# Nanobody edits against a hookworm peptidase M23 domain protein

The target is the peptidase M23 domain-containing protein from Ancylostoma ceylanicum.

Target sequence: MLLLTNALFALVTTAHGLGCMVKVCSGNEKNDLRRCPDVDGSCGNYHSERSNGEIVDGVDIRCPANAPVYAPIEGEMYFWRPFGGANDKACADHGARIEGSGQWQGYAVHISSVKLDFYGGKVTAGEEIGKAVDRNCFEEGAQKDVEPHIEMKLYKEGKLIDPTYHLQNCMCTGQICESNSKNKLLGEPFKSDK

Starting nanobody, numbered sequentially like the target: QVQLQESGGGSVQAGGSLRLSCVASGSLSSIGTVDWYRQAPGKQRELVAGINSDDNTVYGDFVKGRFTISRDNAKNTVYLQMDSLKPEDTAVYYCAAIPESEWETGPPYWGHGTQVTVSS

Here is the predicted structure of the unmutated complex.
Amino acid sequence: MLLLTNALFALVTTAHGLGCMVKVCSGNEKNDLRRCPDVDGSCGNYHSERSNGEIVDGVDIRCPANAPVYAPIEGEMYFWRPFGGANDKACADHGARIEGSGQWQGYAVHISSVKLDFYGGKVTAGEEIGKAVDRNCFEEGAQKDVEPHIEMKLYKEGKLIDPTYHLQNCMCTGQICESNSKNKLLGEPFKSDK
Amino acid sequence: QVQLQESGGGSVQAGGSLRLSCVASGSLSSIGTVDWYRQAPGKQRELVAGINSDDNTVYGDFVKGRFTISRDNAKNTVYLQMDSLKPEDTAVYYCAAIPESEWETGPPYWGHGTQVTVSS
């Protein structure tokens, strides 16, 4: 967004630049996370604590049930069960794993709570892969009323990393910030991984 | 390394039955989840059935009670019993396995597929 007069067009084309994920859920252009704090006191950001004390290994992206879900990166997609086939969670035990290609070589994404339209094959970033399911369908108490969302984990070389930079901060991945300034004030513009 | 081998495919008339087998070789003593998929020419891959290490099962909507997945851990084998077959079930059927341990971040192991042809 650090732009000359034509930056709005450039931002549309560069919103999918190096290190940037596209929108993942229809109606959520900025990949906003679910509300924080939520009705159960929890948040959906990376390494936040759930109401049961568990630390989150990914992020919870706002996404109503039945909303279209899009591939955040290009790669090879596989069906994946976020709950390993547990009977009591069957209503939400649908997801995808995408092994990244191109700029995403060495990365993998897990997306929980999406009923796939197809169960594998090559995907391009932004391709519709399915519809969100009700992630809370098996929850009880306050957790049932947590804002509808899908869950995402990001791996680089098999190691879990924080996806937030790639989801929300891609304007300063260097593509825009470097093109508009020779000042390395943004000398660490790529905090997408370590 | 894990290898999977499907067998039991073939030709059958509509209304008939086939039993597919997926045999794992190598170190699949801790087989986690095994799925059966199918793919016909020009179509996208569909989930037929899946079974996890606790014998919990899932079926594709099109199955409508006609197929049954099961596993025999002593034989490292997962079976797909297919009854009341229809011409629409004609496809190559693949098994795929994801061991539960450190394989959660890698791609599944795939078999080579077995052809099922259902004539009307």

All structures and effects on binding described here are computed estimates that no experiment has tested.

## CDR2 and its neighbours

What does N52Y+W103L do to the starting nanobody? The modelled interaction gets much weaker, so the start remains the reference, meaning the best design so far. In CDR2, Asn52 hydrogen-bonds to the backbone of the target's Gly84 and Gly85, while Trp103 in CDR3 has no consistent contact. The mutant has no reliable placement on the target, leaving the loss unexplained.

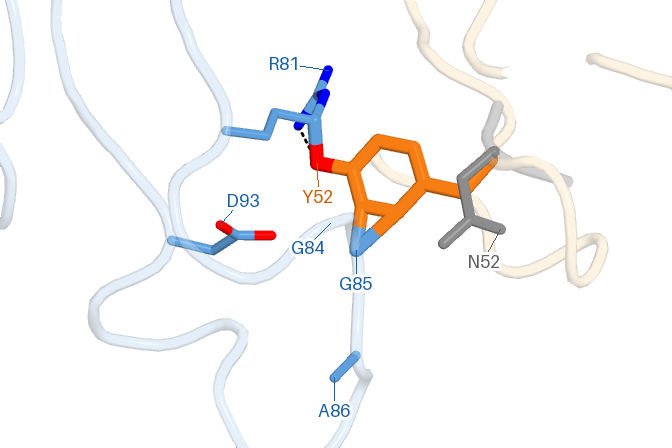
N52Y is shown near the target's Arg81, Gly84 and Gly85, with the old side chain gray, the new one orange and target residues blue. Each close-up shows one of several predicted models, with close polar atoms joined by dashes; the discussion ignores those that don't recur across predictions.

How does V58I+P107R compare? It strengthens the modelled interaction and becomes the reference. In CDR2, Val58 only grazes the target's Arg81, whereas the larger Ile58 rests against both Arg81 and Phe79. In CDR3, Arg107 trades proline's contact with the target's Tyr78 for a salt bridge to its Glu99. The binder's Thr33 also settles against Arg81. Fuller packing and charge pairing could each contribute.

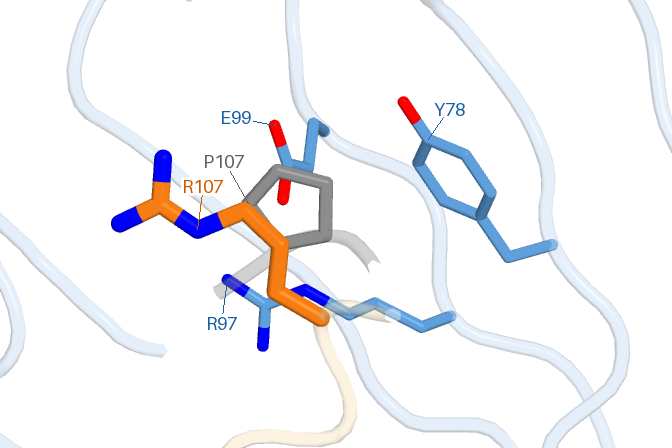
P107R appears beside the target's Tyr78, Arg97 and Glu99.

What follows from G50Y+N56S, both in CDR2? The modelled interaction weakens sharply, and the reference stays. Gly50 lies just within reach of the target's Arg81, while Asn56 hydrogen-bonds to the target's Asn87 and Gly85 backbone. Tyrosine might crowd the first site, or serine fall short at the second, but the mutant's position is too uncertain to tell.

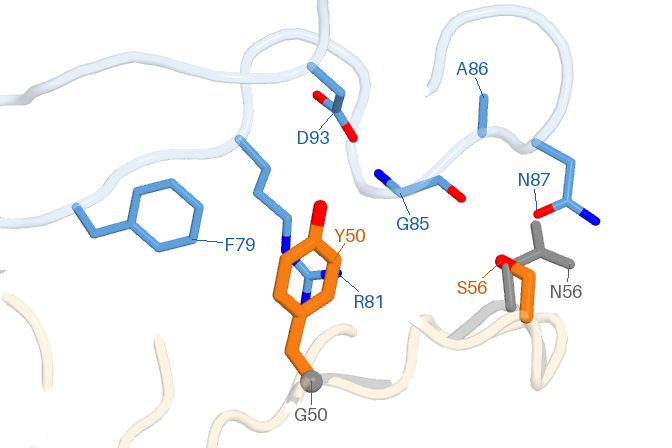
G50Y and N56S are overlaid on the reference pose near the target's Arg81, Gly85 and Asn87.

And D35N+N52K+I58V? The result is a far weaker modelled interaction, with no dependable pose, so none is kept. Asp35 in CDR1 forms a salt bridge with the target's Arg81, which neutral asparagine cannot do. Lys52 would bring positive charge near that arginine, and Val58 undoes the earlier enlargement. Any of the three could be responsible.

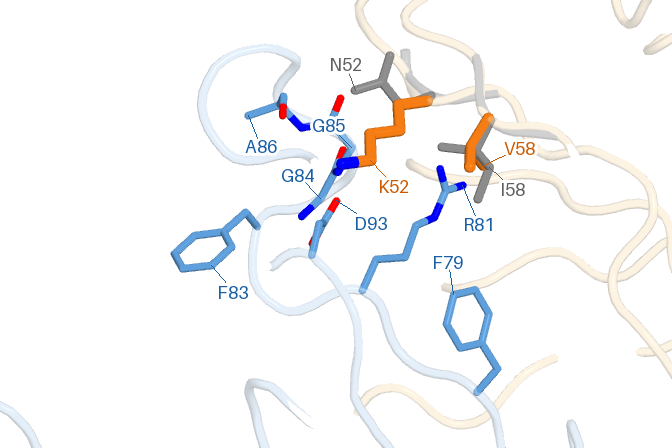
N52K and I58V are overlaid on the reference pose near the target's Phe79, Arg81 and Gly85.

## CDR3 and the target's Tyr78 and Trp80

What happens with I58L+P108V? The modelled interaction again becomes much weaker, and the reference holds. Ile58 lies against the target's Phe79 and Arg81, and Pro108 in CDR3 against its Tyr78. Both replacements remain hydrophobic, so shape may matter here, although the model cannot place the mutant well enough to show how.

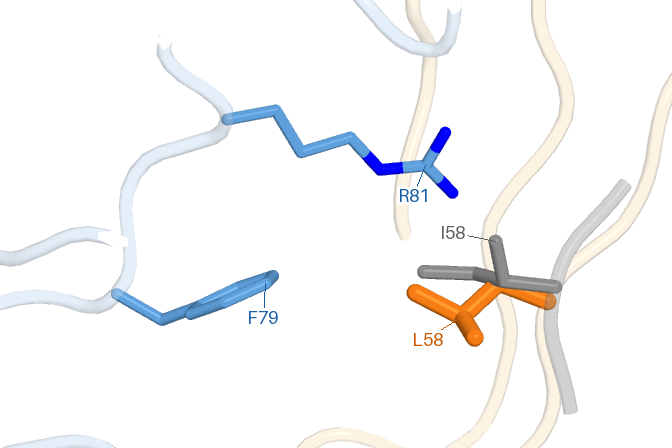
I58L is shown with the target's Phe79 and Arg81.

What does P108T do alone? It greatly weakens the modelled interaction and is dropped. Threonine gives up proline's contact with the target's Tyr78 and merely brushes Arg97, while the binder's Arg107 loses its salt bridge. The binder's Gly106 gains a backbone hydrogen bond to Arg97 and its Trp110 meets Tyr78, but these evidently do not compensate. A short, branched side chain seems to suit position 108 poorly.

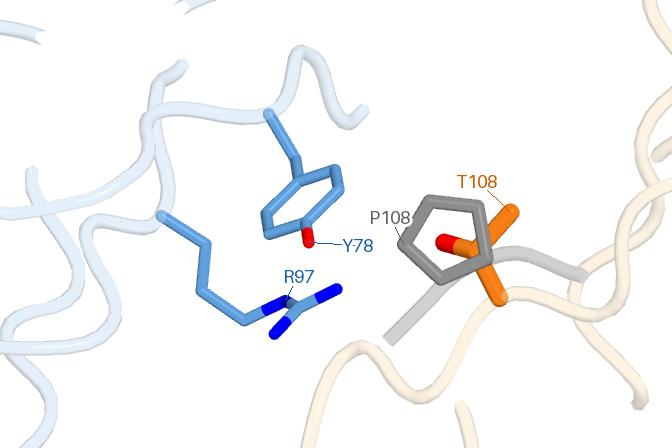
P108T appears beside the target's Tyr78 and Arg97.

How does W103L fare alone? The modelled interaction gets stronger, making this mutant the reference. Trp103, which by now leans on the target's Phe83 and Gly84, gives way to a leucine whose backbone hydrogen-bonds to the target's Trp80. In the framework, Arg45 gains contact with the target's Gly120, and Trp110 with its Tyr78. The smaller side chain may let CDR3 seat its backbone better.

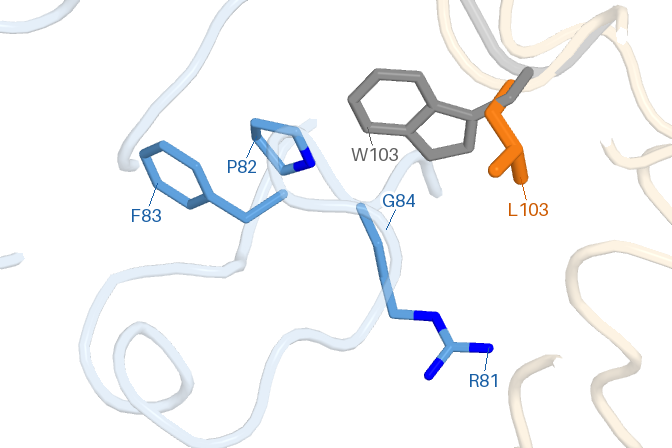
W103L is shown along the target's Arg81, Pro82, Phe83 and Gly84.

What comes of N52Y+P99L+P108Q? A much weaker modelled interaction leaves the reference in place. The edits replace Asn52, at the target's Gly84 and Gly85, and Pro108, at its Tyr78. The binder's Pro99 has no stable contact, but could help shape CDR3. With no trustworthy pose for the mutant, these possibilities cannot be separated.

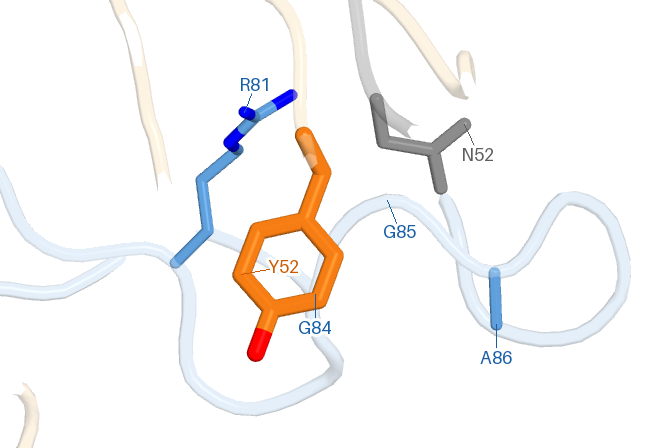
N52Y appears near the target's Arg81, Gly84 and Gly85.

Where does N52S+S101A+L103W lead? The modelled interaction gets weaker, and the edits are discarded. Ser52 keeps the hydrogen bond to the target's Gly85 but not the one to Gly84, and position 101 stays out of steady contact. Trp103 spreads over the target's Trp80, Pro82, Phe83 and Gly84, yet lacks leucine's backbone bond. The binder's Arg45, Asn56 and Ile58 each lose a contact too. More packing at one residue need not improve the whole fit.

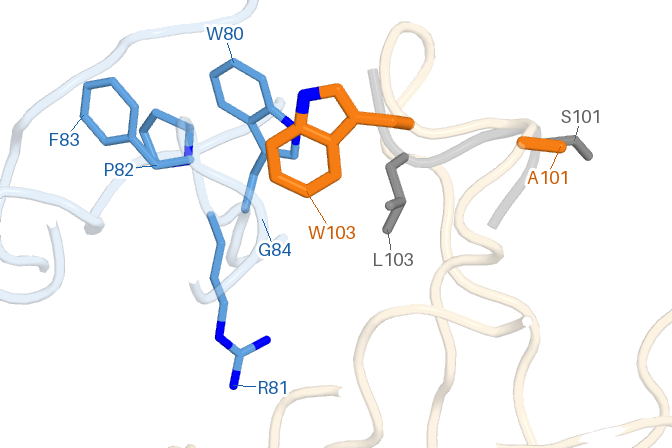
L103W and S101A are shown with the target's stretch from Trp80 to Gly84.

## CDR1 and the CDR3 backbone

What is the effect of T33W+D35W+R107H? The modelled interaction falls off steeply, so the reference is unchanged. In CDR1, Thr33 and Asp35 both meet the target's Arg81, where two tryptophans would add bulk and remove a negative charge. Histidine, shorter and mostly neutral, is unlikely to reproduce Arg107's salt bridge to the target's Glu99. No clear pose emerges to test either idea.

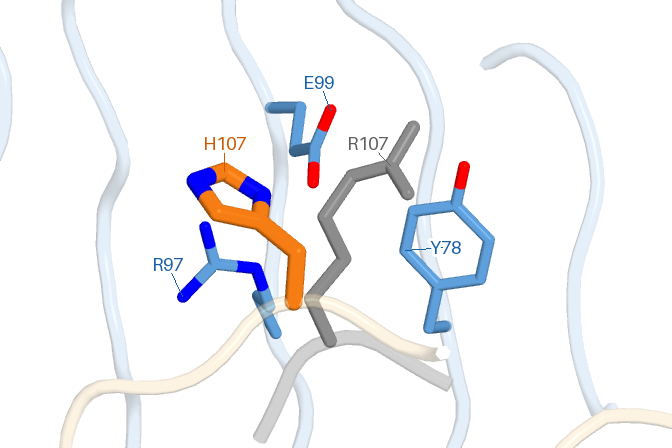
R107H appears beside the target's Tyr78, Arg97 and Glu99.

How about I58Y+E104L+T105E? This mutant's modelled interaction is far weaker, and it is set aside without a settled pose. Tyrosine puts a large ring where Ile58 fits against the target's Phe79 and Arg81. The binder's Glu104 and Thr105 make backbone hydrogen bonds to the target's His110, and Thr105 also to Arg97. New side chains could disturb these indirectly by reshaping the loop.

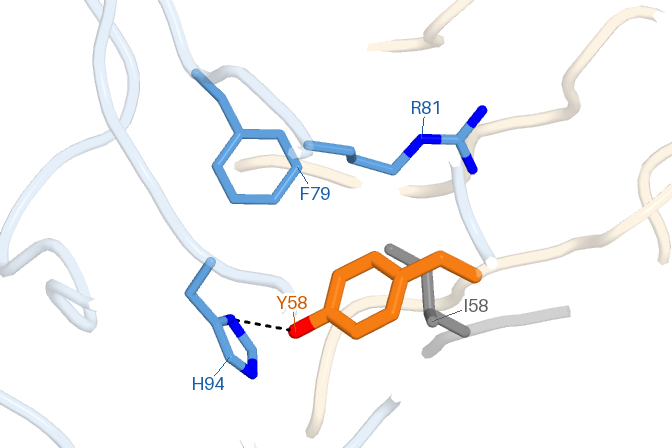
I58Y is shown near the target's Phe79, Arg81 and His94.

What does D35W do by itself? It makes the modelled interaction much weaker and is not kept. Aspartate's salt bridge to the target's Arg81 is impossible for tryptophan, and the model finds no convincing arrangement of the complex. This single edit shows that position 35 is sensitive, though lost charge and added bulk could both be at work.

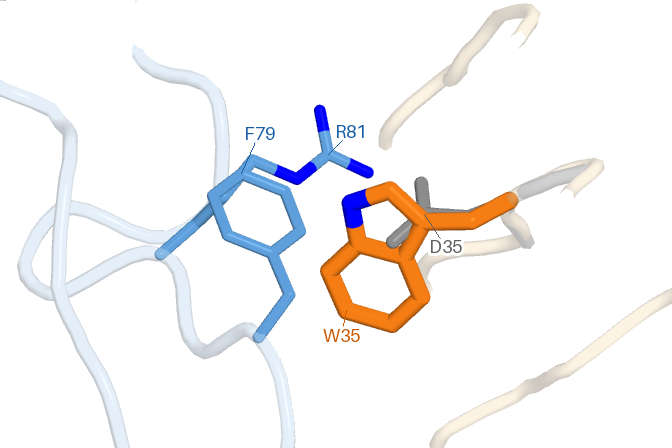
D35W is overlaid on the reference pose beside the target's Phe79 and Arg81.

How does CDR3 respond to L103F+T105I+R107Y? The modelled interaction weakens greatly, and the reference stands. The original residues supply backbone bonds to the target's Trp80, Arg97 and His110, plus the salt bridge to its Glu99. The replacements make the loop more hydrophobic and remove that positive charge, but an uncertain pose hides which change matters.

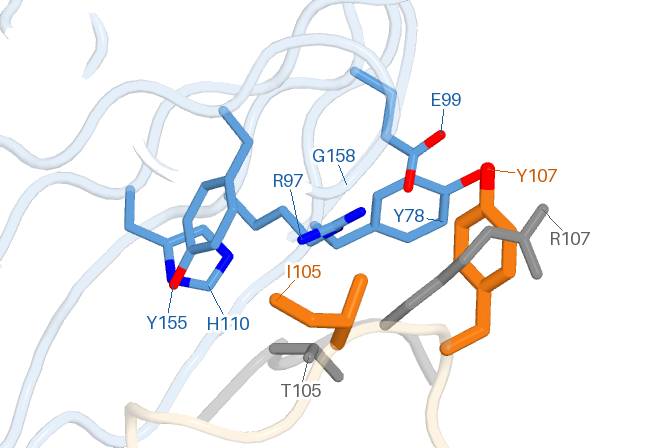
R107Y and T105I appear near the target's Tyr78, Arg97, Glu99 and His110.

What about D35L+G106P? Here too the modelled interaction is much weaker, with no credible pose, and neither edit is retained. Leucine cannot pair with the charge of the target's Arg81 as Asp35 does. Gly106 lightly touches the target's Trp80, Arg97 and His110, and proline would restrict the backbone there and remove its hydrogen-bond donor. Either change might suffice.

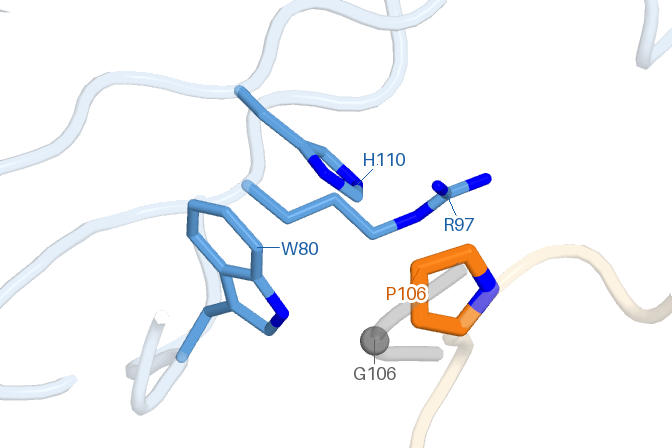
G106P is overlaid on the reference pose near the target's Trp80, Arg97 and His110.

## Around the target's Arg81

What results from T33I+N52Y+P108Q? The modelled interaction grows stronger, and this mutant becomes the reference. Ile33 rests on the target's Arg81, as threonine did. Tyr52 exchanges asparagine's bonds to the glycine backbone for a hydrogen bond to Arg81, and lies against both Arg81 and Gly85. Gln108 preserves contact with the target's Tyr78 and adds a hydrogen bond to its Arg97.

The binder's Glu104 and Gly106 gain backbone bonds to the target's Trp80 and Arg97, respectively, though Glu104 also nears the like-charged Asp57. The binder's Asn56 and Ile58 give up some contacts. N52Y and P108Q fared badly alongside P99L, so their value seems to depend on the accompanying edits, and no single edit earns the credit.

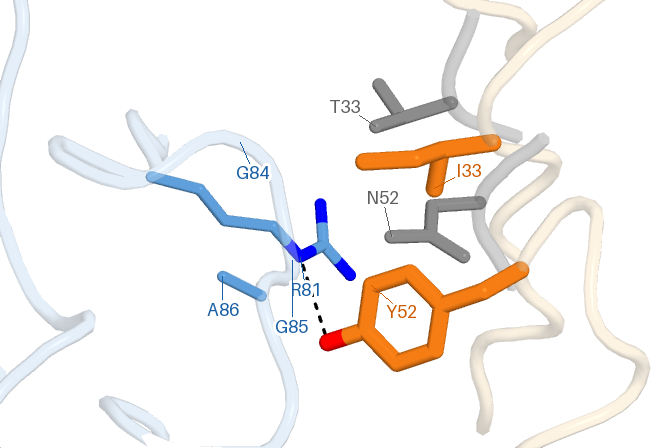
N52Y and T33I are shown with the target's Arg81, Gly84 and Gly85.

How does D35H+Y52R turn out? A far weaker modelled interaction keeps the reference as it is. Asp35 and Tyr52 both engage the target's Arg81. Histidine removes the opposite charge and arginine introduces a like one, so poorer electrostatics is a plausible cause, although the mutant cannot be placed with confidence.

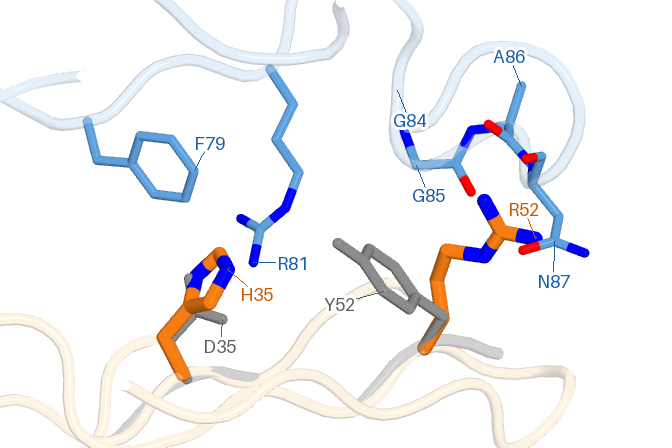
Y52R and D35H are overlaid on the reference pose near the target's Phe79, Arg81 and Gly85.

## The whole interface

The best design carries T33I+N52Y+V58I+W103L+P107R+P108Q. Its modelled interaction is much stronger than the start's, and its interface is confidently predicted.

Final sequence: QVQLQESGGGSVQAGGSLRLSCVASGSLSSIGIVDWYRQAPGKQRELVAGIYSDDNTIYGDFVKGRFTISRDNAKNTVYLQMDSLKPEDTAVYYCAAIPESELETGRQYWGHGTQVTVSS

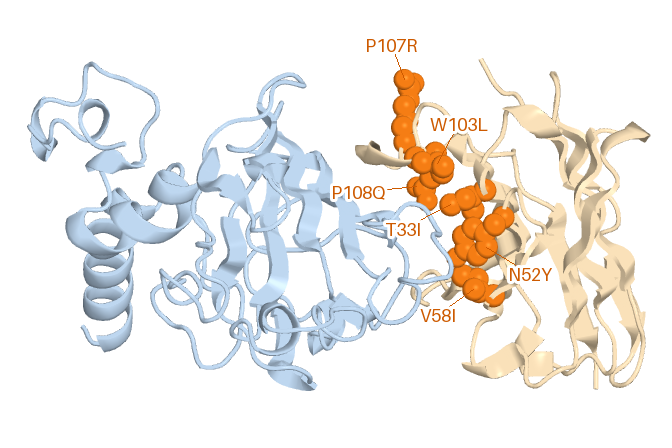
The final complex shows the target in pale blue, the binder in pale orange and the side chains that differ from the start as orange spheres.

The predictions favor a binder that surrounds the target's Arg81, with negative Asp35 for a salt bridge, Ile33 for packing and, in this combination, Tyr52 for packing and a hydrogen bond. Nearby, the binder's polar Asn56 bonds to the target's Asn87.

In CDR3, they favor a backbone at positions 104 to 106 that can hydrogen-bond to the target's Trp80, His110 and Arg97, and a side chain such as Gln108 that reaches both Tyr78 and Arg97. Leucine is preferred to tryptophan at 103. Leu103, Ile58 and Arg107 all arrive in improved mutants, although their earlier contacts are not evident in the final model.

The unedited framework supplies the rest. Its Tyr37, Gln44, Arg45 and Leu47 cover the target's Phe79 and Phe118 to Gly120, and its Trp110 rests on Tyr78.

The predictions argue most directly against tryptophan at 35 and threonine at 108. Combined edits also suggest avoiding other replacements of Asp35, positive charge at 52 and proline at 106.